Designing a nanobody against a Tox-REase-5 domain-containing protein

The target is a Tox-REase-5 domain-containing protein from Sphingobacteriaceae, possibly a single domain of it: MKFNGINNGTLLEAKSSYDNFVNKNGEFQDWFIGKDPLVDQARRQLEAANGSVIEWNFSSQKSLNATKTLFEQNNIRSILLKYTPIN

The starting nanobody, numbered sequentially along the chain like the target: EVQLQASGGGLVQAGGSLRLSCAASRSISSLLDMGWYRQAPGKQRELVASISSSGKTHYPDSVKGRFAISRDNAENTVYLQMNSLKPEDTAVYYCNTLDRDIEAFWGQGTQVTVSS

Backbone model:
Amino acid sequence: MKFNGINNGTLLEAKSSYDNFVNKNGEFQDWFIGKDPLVDQARRQLEAANGSVIEWNFSSQKSLNATKTLFEQNNIRSILLKYTPIN
Amino acid sequence: EVQLQASGGGLVQAGGSLRLSCAASRSISSLLDMGWYRQAPGKQRELVASISSSGKTHYPDSVKGRFAISRDNAENTVYLQMNSLKPEDTAVYYCNTLDRDIEAFWGQGTQVTVSS
């Protein structure tokens, strides 16, 4: 399993903006096929991390919030979701 | 990683047809899906059509029955056939893909203008 980087033992993943796939309620659209692959990616990363902290970085709060809801719905609770705006 | 080139836009009379093309820089069989979106000035970008790697398609009600998405794996190209065009279809049309790492890539837009 691949990560975008490591910082002080934390495994870092940078995520694309998914804003165009998010509905007015802040959740991923029903037709967005990336939902299951995102959950699968998260689960594989948790398995590979062997107790290391995982952080997913988003340049968009909208994408972060939709991912947070998706993870809650799938009982994924141990990945840090961080908003990292692009200057 | 994936470059997308959209083409085929233009000016067309209401009731007319256009076919948009989206050429990918790598094999489209290796991508999760491809899709067409549109954005009118001052509005959010909205889904027009999507097609998965298995060929499953999805359309919003606003275009269902009028628009058809298809793929040509040999040409690494996805098409959007737009029939019975209405002035409300006027927008910049963008193609999009998700790769297997769930990274989203967008093409440059192509303008579609439907005159009454």

Nothing here is measured experimentally; all structures and effects on binding are computational predictions.

Round 1 makes the replacement L32→F in CDR1, where the binder's leucine rests against the target's P37. Swapped into the starting design, it is predicted to impair binding severely. The model cannot place this variant on the target with confidence, so there are no new contacts to interpret. A rigid aromatic ring may suit the spot less well than leucine does. The starting design stays.

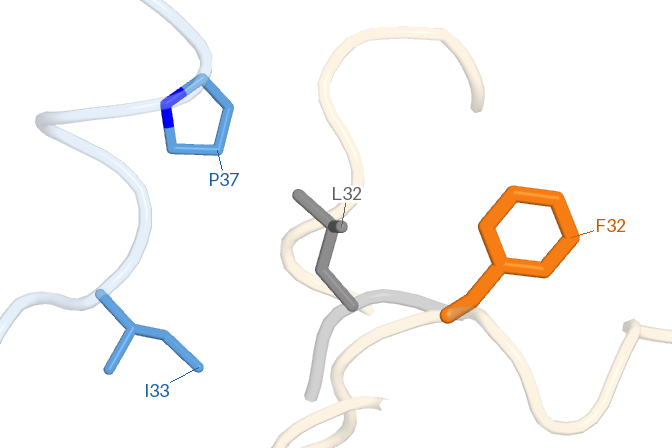
L32→F beside target I33 and P37, with the old side chain in gray, the new one in orange and target residues in blue. These views use one predicted model apiece and draw its polar contacts as dashes; the text goes by what most predictions agree on, which may be fewer bonds.

Round 2 tries A104→V in CDR3. The alanine hydrogen-bonds through its backbone to target S16 and lies against target F21. One would expect this variant to bind more tightly than the starting design. Valine keeps those interactions and adds side-chain contact with target S16 and Y18, although binder Y37, R45 and L98 lose contact with target W31, N20 and F21, respectively. Its compact, branched side chain probably fills space that alanine leaves open beside the aromatic rings. This becomes the best design so far.

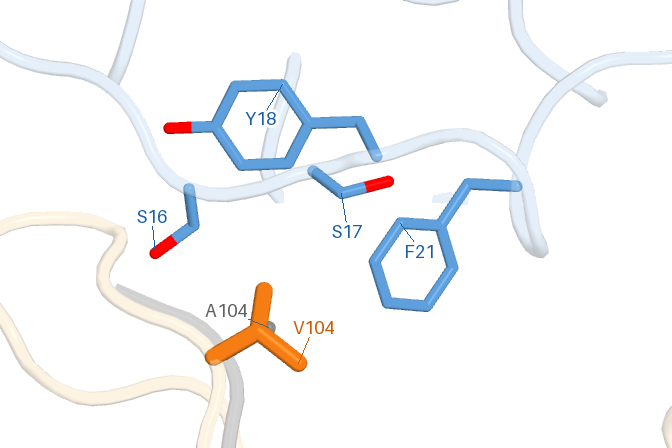
A104→V with target S16, S17, Y18 and F21.

Round 3 makes D33→Q in CDR1, where the aspartate leans on target I33. Benchmarked against the best design so far, the variant ranks higher for predicted binding. Glutamine still touches that isoleucine and now hydrogen-bonds to the backbone of target W31 and I33. The likely reason is that its longer, neutral side chain can donate hydrogen bonds to backbone carbonyls, which a charged aspartate cannot. Q33 is carried forward with V104.

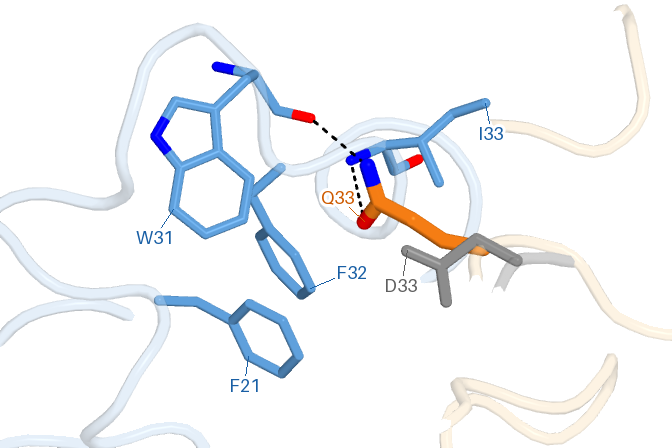
D33→Q with target F21, W31, F32 and I33.

Round 4 combines L32→F/E103→F/V104→Q. Binder L32 meets target P37, E103 only grazes target S16, and V104 sits against target S16, Y18 and F21. The variant is predicted to bind far less strongly than the best design so far. Binder F32 touches target I33 and P37, while F103 makes little contact. Q104 gains hydrogen bonds to target N20 and the S17 backbone but leaves Y18, and binder I102 loses target Q41. The polar gains may not repay the lost packing, though L32→F was already damaging alone. None of these replacements is kept.

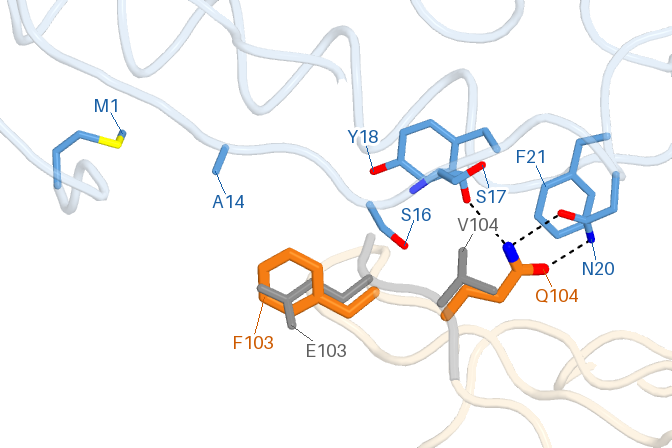
V104→Q and E103→F with target S16, S17, Y18, N20 and F21.

Round 5 tests N96→H/E103→L/V104→S, all in CDR3. N96 and E103 brush target F21 and S16, respectively, while V104 is nestled against target S16, Y18 and F21. In the model, this form grips the target much less tightly than the best design so far. H96 makes fuller contact with target F21 and L103 stays peripheral, but S104 retains only the backbone hydrogen bond to target S16. Binder Q33 also loses its hydrogen bonds. Undoing the earlier gains plausibly explains the drop, without singling out one replacement, and the set is discarded.

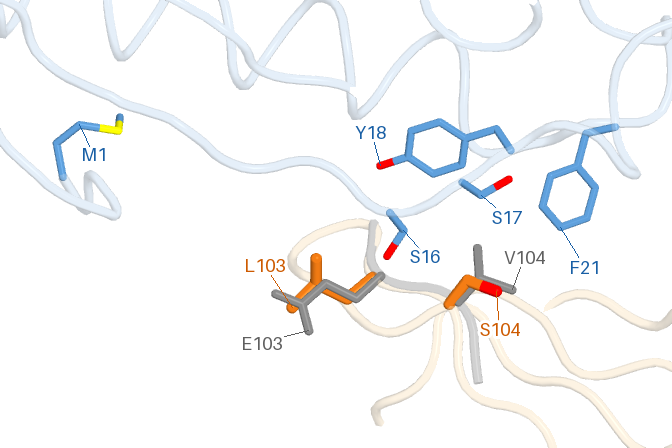
V104→S and E103→L with target S16, S17, Y18 and F21.

Round 6 brings L32→V/L98→M/V104→E. The original residues contact the target at P37, at F32, and at S16, Y18 and F21, respectively. Introduced into the best design so far, the combination sharply impairs predicted binding. No reliable binding arrangement emerges, so contacts cannot explain the result. A charge beside the target's aromatic rings could be costly, but three nonpolar contact residues change at once. The best design so far stands.

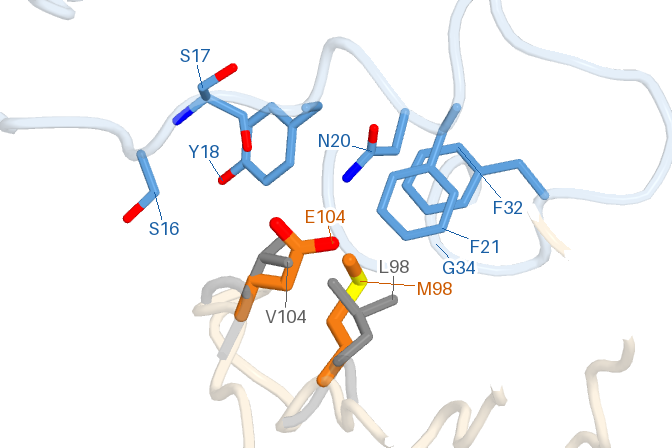
V104→E and L98→M with target S16, Y18, F21 and F32.

Round 7 tries L32→I/R100→E/V104→L. Binder L32 lies on target P37, R100 has no persistent partner, and V104 contacts target S16, Y18 and F21. One would expect this variant to bind far more weakly than the best design so far. I32 still reaches target P37, and E100 also finds no partner. L104 keeps the backbone hydrogen bond and target F21, but no longer fits against target S16 and Y18. Shape may therefore matter as well as hydrophobicity at 104, although the other replacements, including a charge reversal, could contribute. All three are dropped.

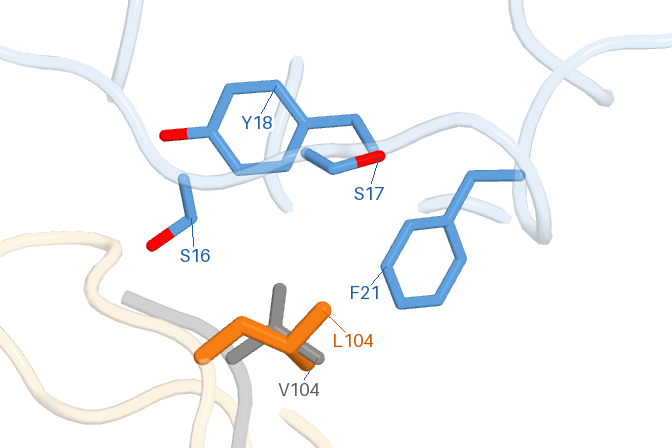
V104→L with target S16, S17, Y18 and F21.

Round 8 makes L32→Y/S50→D/S52→K. Binder L32 touches target P37, and the two CDR2 serines skim target W31 and I33, respectively. Against the best design so far, the variant ranks far lower for predicted binding. Y32 stays on target P37, D50 meets target W31, and K52 lies along target I33 while hydrogen-bonding to the W31 backbone. Binder H58 also gains a hydrogen bond to that tryptophan, but Q33 loses its own. The added contacts do not explain the decline; the disturbed glutamine or another aromatic at 32 might. Nothing is carried forward.

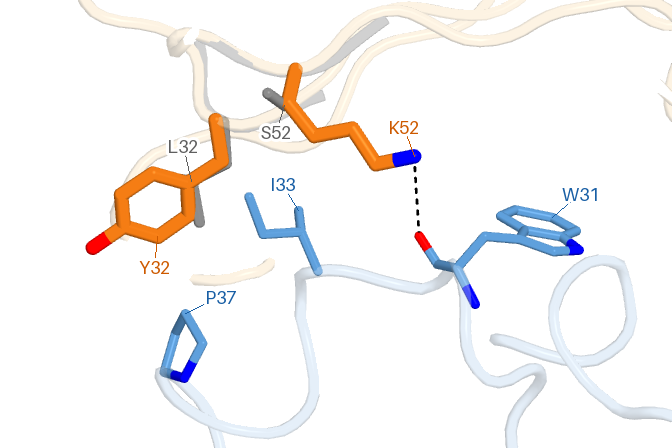
L32→Y and S52→K with target W31, I33 and P37.

Round 9 combines Q33→Y/H58→Y/V104→Q. Binder Q33 bonds to the backbone of target W31 and I33, H58 in CDR2 rests on target W31, and V104 meets target S16, Y18 and F21. The variant is computed to bind much less strongly than the best design so far. Y33 touches target F21, W31 and I33 without the glutamine's hydrogen bonds, and Y58 remains on the tryptophan. Q104 again bonds to target S17 and N20, but gives up S16 and Y18. The losses at 33 and 104 probably outweigh the new contacts, and the variant is set aside.

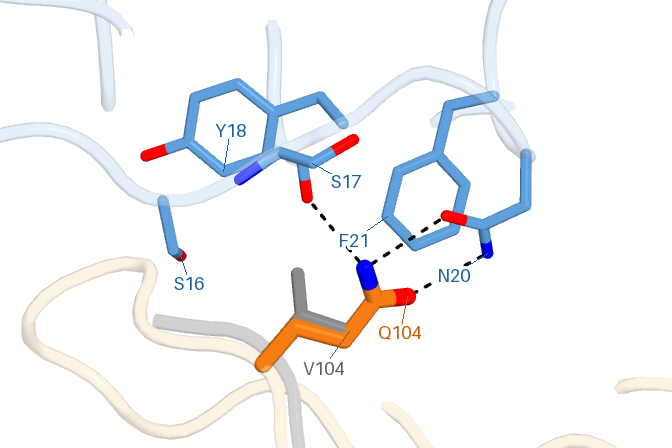
V104→Q with target S16, S17, Y18, N20 and F21.

Round 10 tests S50→Y/D101→Y/E103→S, at positions in only glancing contact with target W31, K15 and S16, respectively. This form is predicted to hold the target far less tightly than the best design so far. Y50 lies against target W31 and I33 and bonds to the W31 backbone, while binder Q33 loses its hydrogen bonds. Y101 touches target K2, and S103 adds little. Tyrosine at 50 may compete with the glutamine, and removing two acids near target lysines may also hurt. These replacements are not retained.

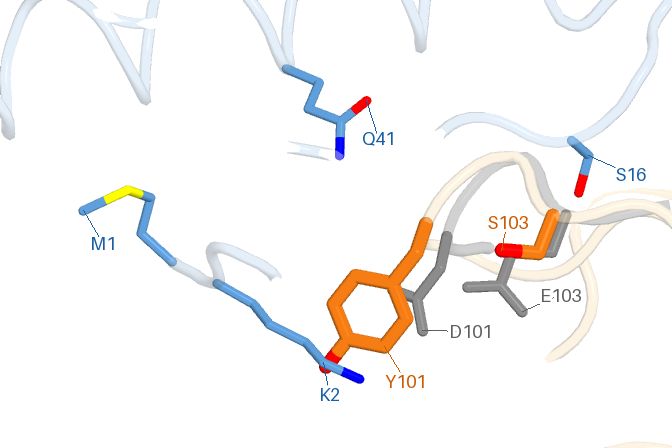
D101→Y and E103→S with target M1, K2, S16 and Q41.

Round 11 makes L32→K alone, changing the binder leucine that contacts target P37. Swapped into the best design so far, it greatly weakens predicted binding. The modelled complex is too uncertain to yield contacts. Lysine may be a poor partner for the nonpolar proline ring, and since phenylalanine also fares badly, the position seems sensitive to both shape and charge. Leucine stays.

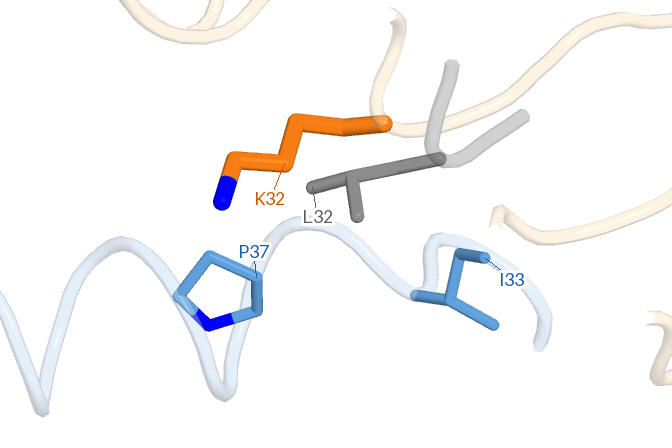
L32→K with target I33 and P37.

Round 12 tries L98→V/R100→F/I102→F in CDR3. L98 touches target F32, and R100 has no lasting contact. I102 bonds through its backbone to target Y18 and sits among target Y18, P37, L38 and Q41. One would expect much weaker binding than with the best design so far. The model settles on no trustworthy placement, leaving the cause open, though resizing two fitted aliphatic side chains could upset the loop. The set is dropped.

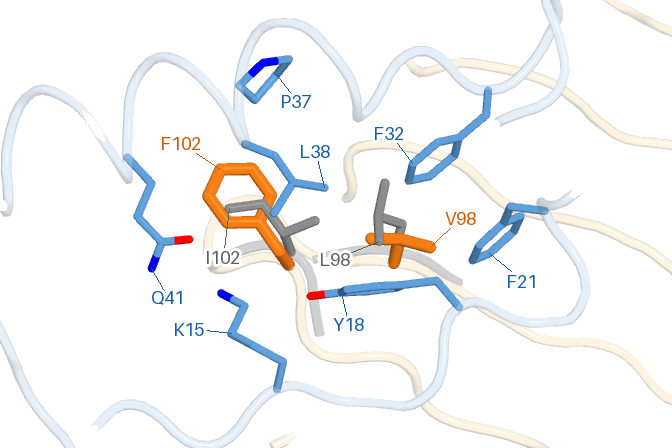
I102→F and L98→V with target Y18, F32, P37, L38 and Q41.

Round 13 makes Q33→I/L98→F/I102→Y. Binder Q33 bonds to the target backbone at W31 and I33, L98 meets target F32, and I102 contacts target Y18, P37, L38 and Q41. Compared with the best design so far, the variant ranks far lower for predicted binding. Binder I33 touches target F32 and I33 but cannot make the glutamine's hydrogen bonds. F98 spreads across target Y18, F21, F32, G34 and L38, while Y102 gains a hydrogen bond to target R44 and loses side-chain packing with Y18. Lost bonding at 33 or crowding by the rings may offset the broader contact. None of this is kept.

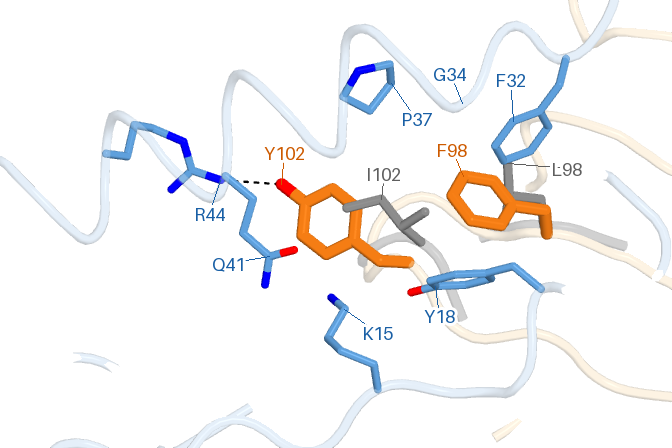
I102→Y and L98→F with target Y18, F32, G34, P37, Q41 and R44.

Round 14 combines M34→F/S52→T/E103→D. Binder M34 in CDR1 has no regular target contact, while S52 and E103 graze target I33 and S16, respectively. The variant is predicted to bind more strongly than the best design so far. F34 remains out of contact, T52 settles against target I33, and D103 forms a salt bridge with target K2. Threonine's extra methyl suits an isoleucine neighbor, and the shorter acid may position its charge better, but the contributions cannot be separated. All three replacements are carried forward.

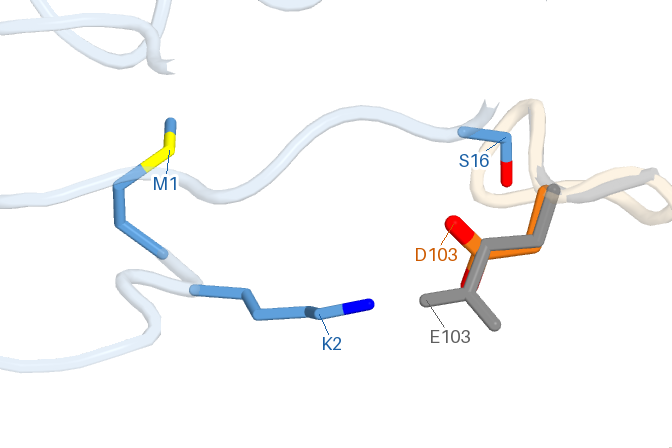
E103→D with target M1, K2 and S16.

Round 15 tries L31→M at a CDR1 position with no sustained target contact. In the model, this form grips the target about as tightly as the best design so far. Methionine does not engage the target either, which probably explains the indifference. L31 is retained.

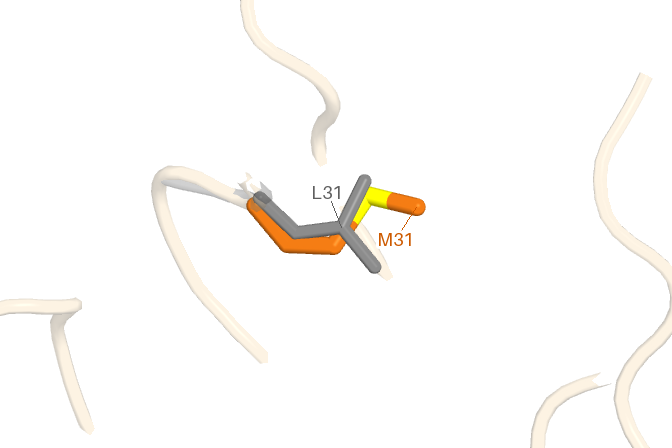
L31→M, with no target residue close enough to be drawn.

Round 16 makes S53→D in CDR2, where the serine has no consistent partner on the target. Placed in the best design so far, it leaves predicted binding essentially unchanged. The aspartate also finds no partner, so its charge seems to matter little here. S53 stays.

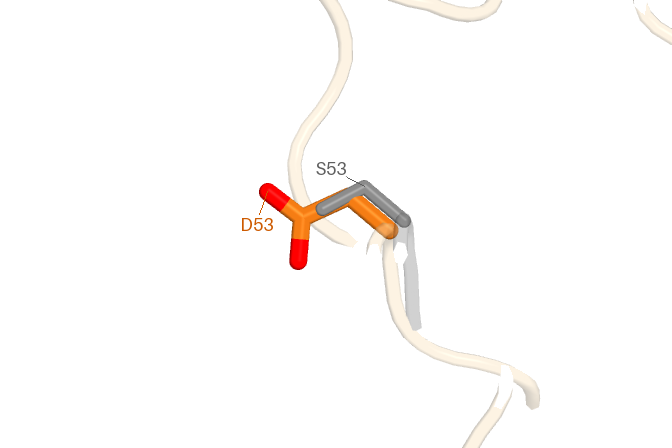
S53→D, with no target residue close enough to be drawn.

Round 17 tests S50→L, replacing the binder serine that lightly touches target W31. One would expect this variant to bind more weakly than the best design so far. Leucine makes fuller contact with the tryptophan, but binder Q33 loses its hydrogen bond to that residue's backbone. The same bond disappears in the variants with aspartate or tyrosine at 50, suggesting that a small residue leaves the glutamine the room it needs. Serine is kept.

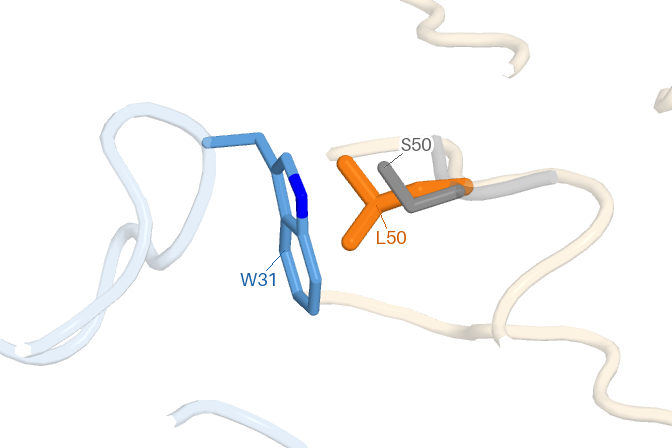
S50→L with target W31.

The best design overall comes from round 14 and carries D33→Q/M34→F/S52→T/E103→D/A104→V. It ranks far above the start for predicted binding, and its interface is modelled with confidence.

Its sequence is: EVQLQASGGGLVQAGGSLRLSCAASRSISSLLQFGWYRQAPGKQRELVASITSSGKTHYPDSVKGRFAISRDNAENTVYLQMNSLKPEDTAVYYCNTLDRDIDVFWGQGTQVTVSS

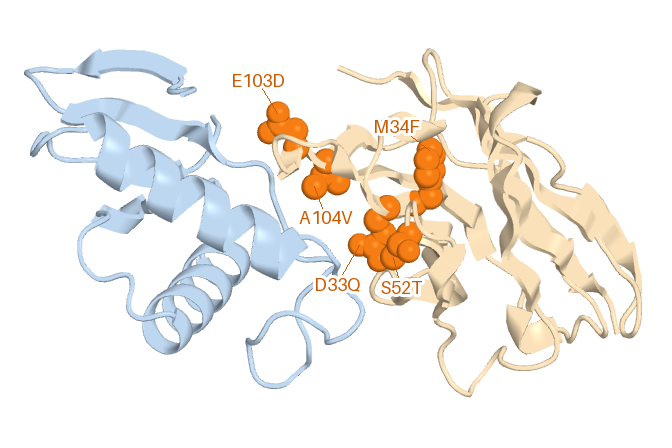
The whole final complex, with the target in pale blue, the binder in pale orange and the side chains that differ from the start as orange spheres.

Against this target, the predictions favor a CDR3 with well-fitted aliphatic side chains. Binder V104 lies against target S16, Y18 and F21, I102 against target Y18, P37, L38 and Q41, and L98 against target F32, with backbone hydrogen bonds from 102 and 104 anchoring the loop. Acids appear to suit the binder's 101 and 103, both of which form salt bridges with target K2 in the final model. In CDR1, the predictions favor leucine at 32 against target P37 and glutamine at 33 to bond with the backbone of target W31 and I33. Around these, binder T52 meets target I33, L47 and H58 flank target W31, and Y37 and W106 touch target N20, although none of these is tested alone.

The predictions argue most directly against an aromatic or a lysine at binder position 32 and against added bulk at 50. With less certainty, because the evidence comes from combined replacements, they disfavor polar or longer side chains at 104, aromatics at 98 and 102, and giving up the hydrogen bonds at 33. Binder positions 31 and 53 tolerate the replacements tried. Throughout, the predictions favor modest additions that preserve the anchoring interactions over larger side chains that gain contacts at their expense.